Substitutions in a nanobody directed at UPF0102 protein UB51_13115

The target is the Paenibacillus UPF0102 protein UB51_13115: MNGQMHNNTRKQKGAAAEEAAALHLIAEGYHILDRNWRCRSGELDIVACKDDVIVIVEVRSRTGNTTQFGTPAESVNARKMSQVRKTAEVYLYYKQIETQTIRFDVMAVNLNKELTVLKMEHILDAF

The starting nanobody, numbered sequentially rather than by an antibody scheme: EVQLVESGGGVVQPGGSLRLSCVASRIDFSKYIMAWYRQTPGNQRDWLATISETGTTLYADSVKGRFTVSRDNAKNTVYLQMNSLRPEDTALYYCRDGYRGYWGQGTLVTVSS

Folding the sequences together gives this model.
């Protein structure tokens, strides 16, 4: 019986999506400053950098059929946007990073049951 | 500061193989994502392959099936095995760490008869 393995796959799917996002960002020329950075204000999934632009990447994952991918569900709602922006300000202060251009992106990742990436969309300037 | 030293470049015939190495120092190599790039004159560096700290790999379509990235954490080394080489693979090859984005100085691969 594989029911217990399926119940644990949500955590595994989230980790797989984040790893895939990090690899994809490096393929696009970014480097990764931090992953899963937390403070009292909230969490940052991936903090990346390219050409002196700091990019906060929110990872959104889905499982199942790729034909249903592409709805506005990849969008980040306004409250989450505000939380991420505030958390990013705390991050820059804590890391003592000088003011640079900051961009907020979404990486939408579609996985199958085996945690293989079926589709990935990098949405620049998503919020 | 991180130091990356690429090696293994050279001249080969079309269809040949080469194995590139990149030795990293002054980092905890086992925690770093590593990547390979190449550059031809007058162009930007093209991404080729990435290997995560856990060994997960990703390849550019242009090299998938021909190139294999691997790592040896005990030797602080990432490798690029290049098979079925073509003249268009002629380039300066770089490794890059995924954390701070440092580059090595590159190793030249020339594919010609």

All structures and binding outcomes here are computer predictions, not measurements.

1. The binder's R100, in CDR3, only grazes H31 on a target strand. How does R100S alter the predicted interaction? It enhances it. S100 also just grazes H31, but the neighbouring binder residue Y99 leaves target L33 to pack against I32 and R35, hydrogen bonding to the latter, while binder T50 loses its packing on target I26. Removing the long arginine may let the loop settle differently. This variant becomes the parent sequence, the best so far and the base for the next substitution.

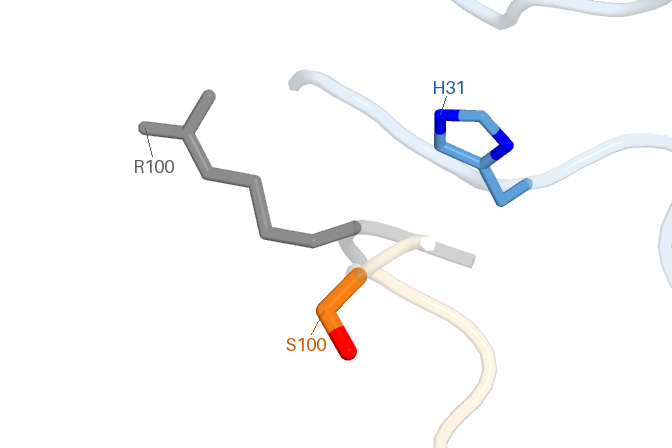
R100S beside target H31, with the old side chain gray, the new one orange and target residues blue. Throughout, dashed lines are the polar contacts of just the one model drawn; the text goes by what most predictions agree on, which may be fewer bonds.

2. In the binder's CDR2, E53 forms a salt bridge with target R35 and lies near the like-charged target E19. What does E53D do to predicted affinity? It reduces it. Aspartate stays near E19 but loses the bridge. Being one carbon shorter, it probably keeps the repulsion without reaching the compensating positive charge. The parent sequence keeps E53.

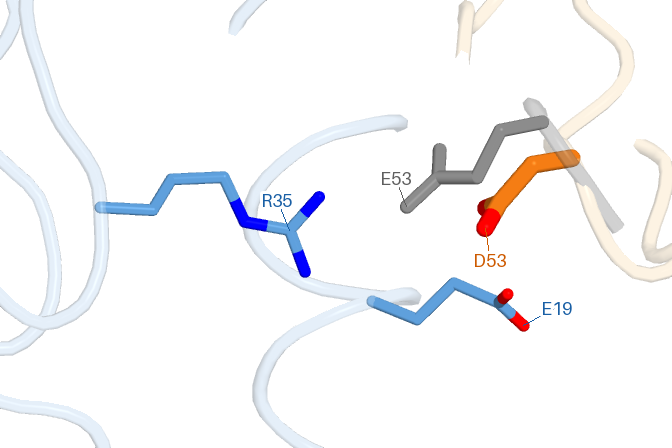
E53D with target E19 and R35.

3. The binder's G98, in CDR3, makes a backbone-to-backbone hydrogen bond with I32 on the target strand. If G98L were built, would it beat the parent sequence? Probably not; it is predicted to fall far short. No reliable bound arrangement emerges. Such a close approach of the two backbones may leave no room for leucine, and G98 stays.

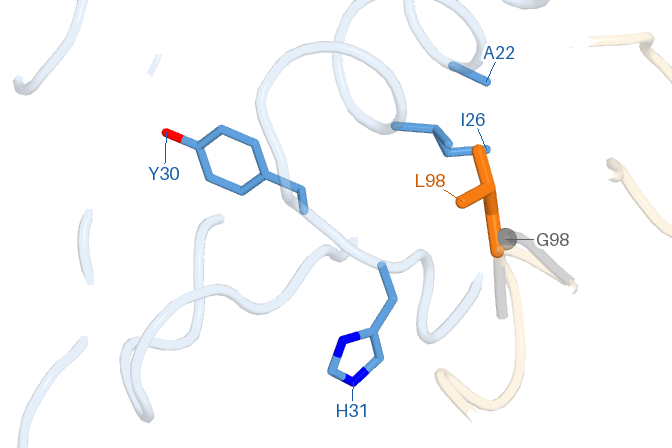
G98L laid onto the parent's pose, with target A22, I26, Y30 and H31.

4. The binder's A35, at the end of CDR1, lightly brushes I26 on the target helix. Will A35L let the binder engage more strongly? No, far less strongly in the model, which cannot place the variant with confidence. A light contact need not mean spare room, and leucine may crowd the helix or the binder's own neighbouring side chains. A35 is kept.

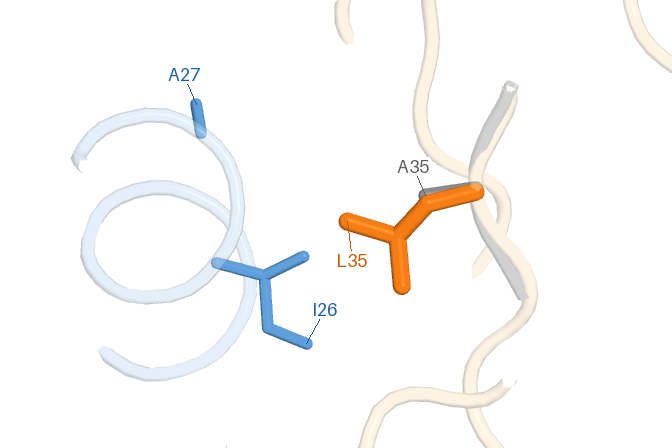
A35L laid onto the parent's pose, with target I26 and A27.

5. The binder's Y32, in CDR1, has no lasting target contact, while its T56, in CDR2, hydrogen bonds to target E19 and rests on L23. How does Y32S+T56L change the modelled interaction? It strengthens it. S32 remains out of contact, whereas L56 lies across target E19, A20 and L23, and binder T54 now packs on E19 too. Broader nonpolar coverage of the helix plausibly outweighs the lost hydrogen bond, though neither substitution is tested alone. Both pass into the parent sequence.

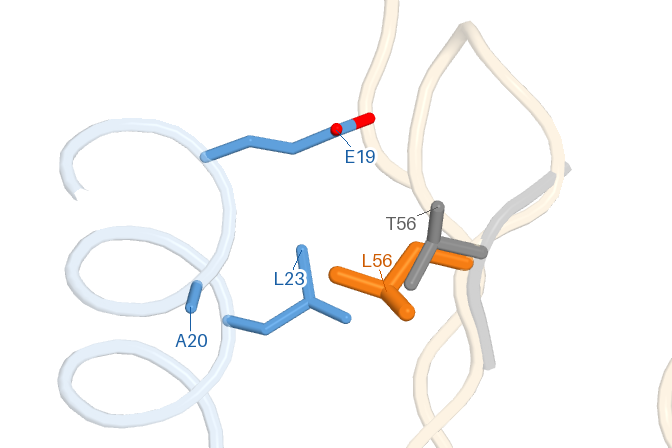
T56L with target E19, A20 and L23.

6. In CDR3, the binder's Y99 packs against target I32 and R35 and hydrogen bonds to R35. What does Y99A do to expected affinity? It raises it. Alanine only skims target H31, I32 and L33. Elsewhere, binder L58 gains packing on target H24, and binder Y37 loses its hydrogen bond to the backbone of target I26. These contacts do not readily explain the gain, though a smaller residue may let the binder seat more comfortably. Y99A is carried forward.

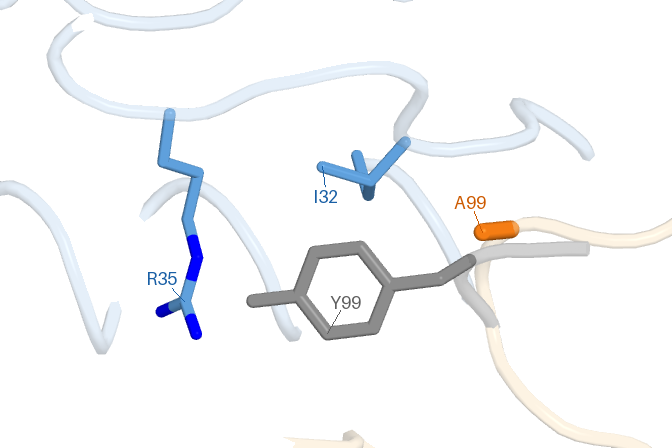
Y99A with target I32 and R35.

7. With alanine now beside it, the binder's G98 still bonds to the backbone of target I32. Would G98F, if made, outdo the parent sequence? Probably not; its predicted binding is much weaker, with no dependable placement on the target. An aromatic ring, like leucine, seems too bulky for this spot. Glycine remains.

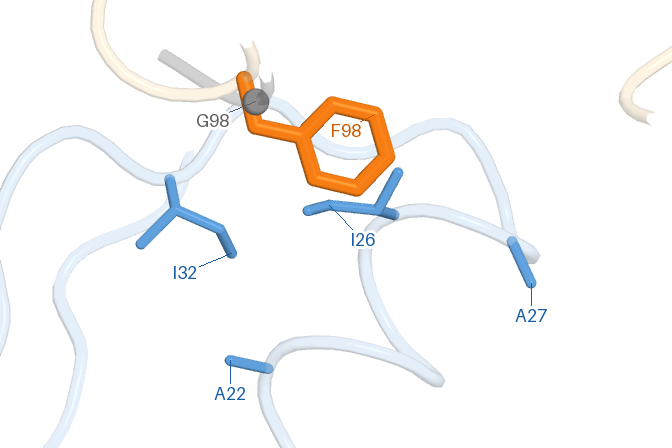
G98F laid onto the parent's pose, with target A22, I26, A27 and I32.

8. The binder's T54, in CDR2, both hydrogen bonds to and packs against target E19. Will T54R make it hold the target more tightly? No, about as tightly, the model predicts. Arginine makes only glancing contact with E19 and forms no salt bridge. A general attraction between the opposite charges may offset the loss of threonine's contacts. The parent sequence retains T54.

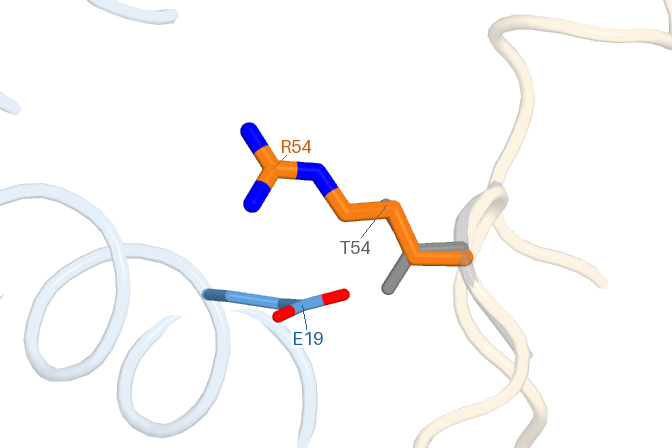
T54R with target E19.

9. The binder's I33, in CDR1, rests on target L23 and I26, and its L58, in CDR2, on target L23 and H24. How does I33P+L58F affect the computed interaction? It diminishes it greatly, and no convincing complex forms. Proline shortens the side chain and constrains the backbone, while phenylalanine adds a rigid ring against the helix. Either or both could be responsible, and neither is adopted.

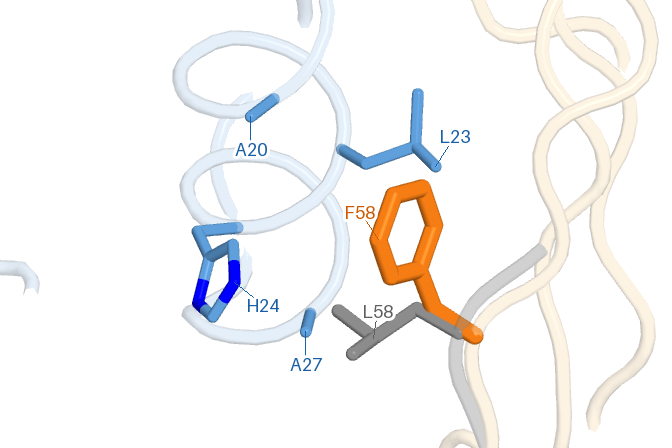
L58F laid onto the parent's pose, with target A20, L23, H24 and A27.

10. Consider the binder's L58 alone, lying against target L23 and H24. What does L58R do to predicted affinity? It lowers it sharply. Arginine hydrogen bonds to target H24 and packs on H24 and A27, but gives up L23. The new polar contact is apparently poor compensation for leucine's fit on this largely nonpolar face. L58 stays.

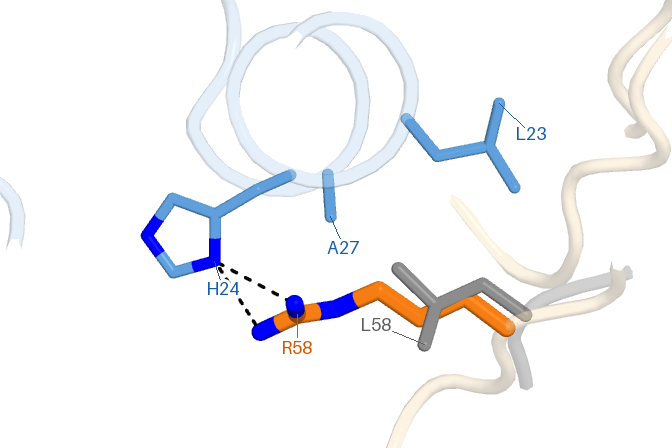
L58R with target L23, H24 and A27.

11. In the current parent sequence, the binder's S100 has a hydrogen bond to target H31 involving the backbone. Supposing S100Y were built, would it bind better? Probably not; it is predicted to trail by a wide margin. Y100 instead pairs its backbone with that of target I32, suggesting that the ring shifts CDR3 along the strand. Since serine also outperforms arginine here, a small residue seems preferred, and S100 is kept.

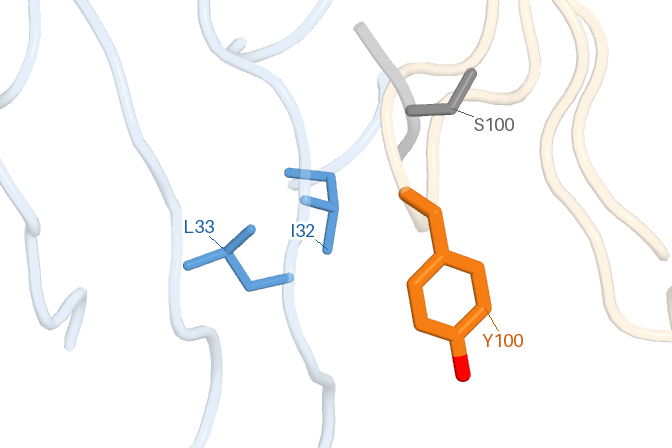
S100Y with target I32 and L33.

12. Return to the binder's G98 and its backbone bond with target I32. Will G98A, which adds only a methyl group, give stronger engagement? No, the prediction is much weaker. The backbone bond survives and alanine even packs on target I26, so the contacts alone do not account for the drop. Taken with leucine and phenylalanine, this suggests that the site needs either the close approach or the backbone geometry that glycine allows. G98 remains.

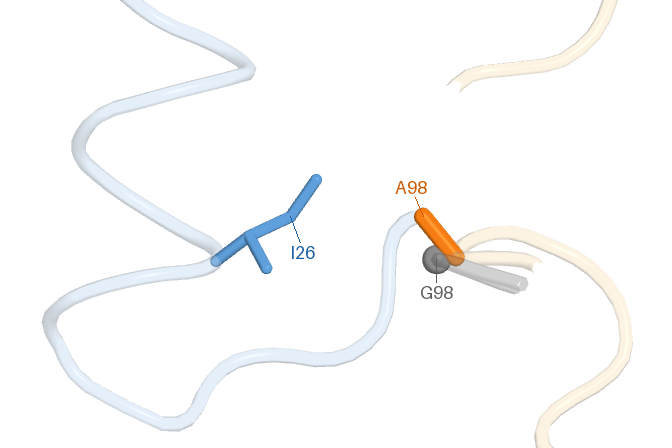
G98A with target I26.

13. The binder's I33 lies against L23 and I26 of the target helix. How does I33A alter the modelled interaction? It weakens it severely, leaving no trustworthy bound structure. Alanine probably cannot fill the space against these hydrophobic side chains. A similar loss may contribute to the result for I33P+L58F. The parent sequence keeps I33.

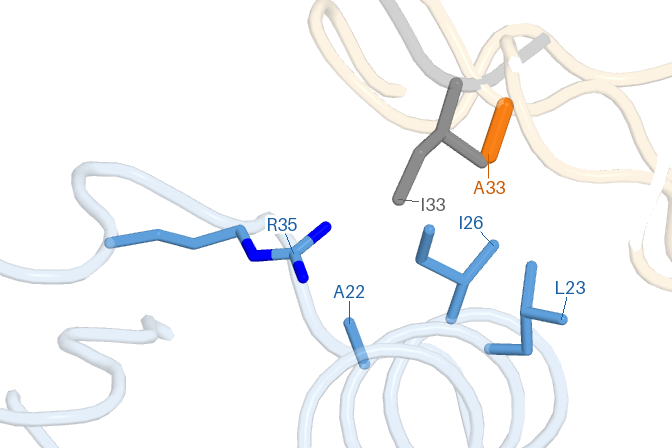
I33A laid onto the parent's pose, with target A22, L23, I26 and R35.

14. The binder's G101, in CDR3, is in faint contact with target H31. What does G101I do to computed affinity? It leaves it about the same. Isoleucine does pack on H31, but this contact, probably at the rim of the interface, brings no clear benefit. The position has room for bulk, although the substitution is not carried forward.

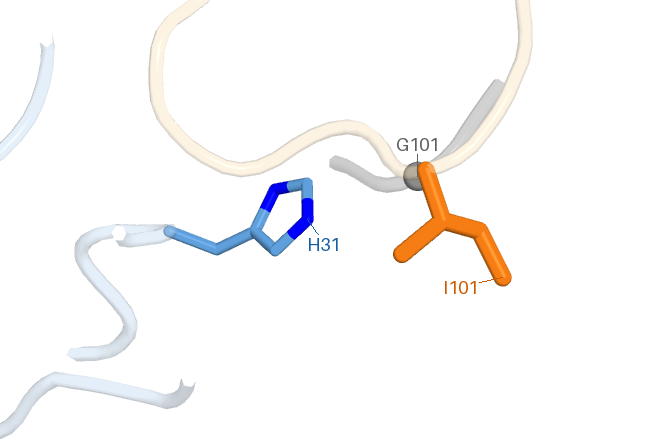
G101I with target H31.

15. In CDR2, the binder's T54 hydrogen bonds to and packs on target E19, while its T57 just brushes target L23. If T54K+T57V were made, would it surpass the parent sequence? Probably not; it is expected to bind far more weakly. Lysine packs on E19 without the hydrogen bond, and valine still only brushes L23. Because T54R also loses that bond without a penalty, its loss is an incomplete explanation. Something particular to lysine, or the removal of the T57 hydroxyl, may matter, but the pair cannot be separated. Both threonines stay.

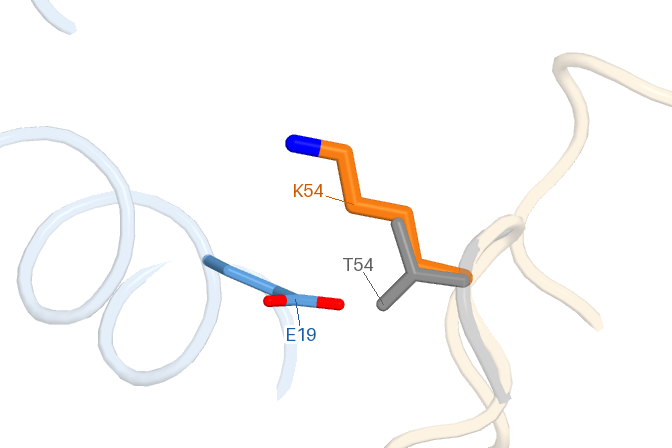
T54K with target E19.

16. At the base of CDR3, the binder's R96 makes only marginal contact with target H31. Will R96L let it engage the target more strongly? No, less strongly, according to the prediction. Leucine has no persistent target contact, although binder Y37 regains its hydrogen bond to the backbone of target I26. The contacts leave the decline unexplained; arginine may help shape the loop or complement the target's charge. R96 is retained.

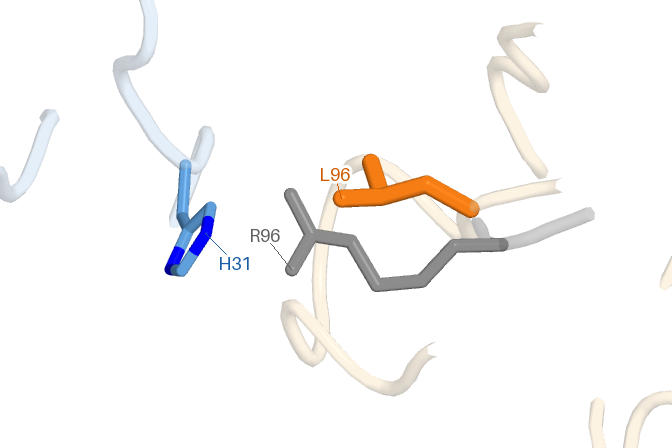
R96L with target H31.

The best design overall carries Y32S+T56L+Y99A+R100S. It is predicted to bind far better than the starting nanobody, with moderate confidence in the modelled interface.

Its sequence is: EVQLVESGGGVVQPGGSLRLSCVASRIDFSKSIMAWYRQTPGNQRDWLATISETGLTLYADSVKGRFTVSRDNAKNTVYLQMNSLRPEDTALYYCRDGASGYWGQGTLVTVSS

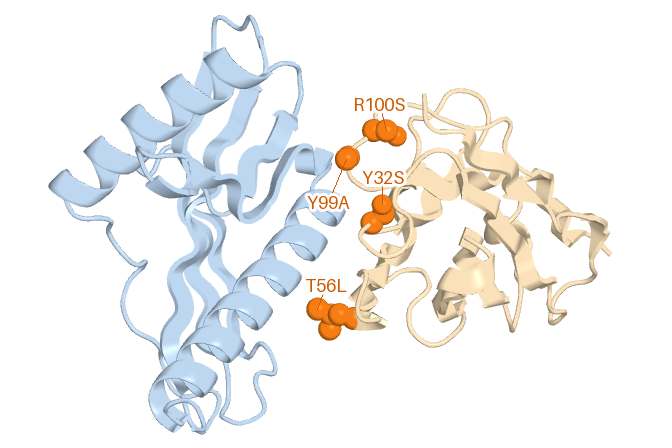
The final complex, with the target pale blue, the binder pale orange and the side chains that differ from the start as orange spheres.

What, then, does this target want from a binder? The predictions favor well-fitted nonpolar side chains over its helix. Binder I33 and T50 cover target L23 and I26, L58 covers L23 and H24, and framework W47 rests on A27. Binder L56, introduced together with S32, extends this coverage to target E19 and A20. At the polar end, binder S52 and T54 offer hydroxyls to target E19, and position 53 does better with glutamate, which reaches target R35, than with aspartate.

Along the target strand, the predictions favor a compact CDR3 that binds through backbone hydrogen bonds: glycine at binder position 98 against target I32, alanine at 99, and serine at 100 beside target H31. Arginine is preferred to leucine at binder position 96, while I101 and R54 are tolerated without gain. The modelled results argue against adding a side chain at 98, enlarging A35 or S100, shrinking I33 or putting a charge at 58, and against the pairs I33P+L58F and T54K+T57V.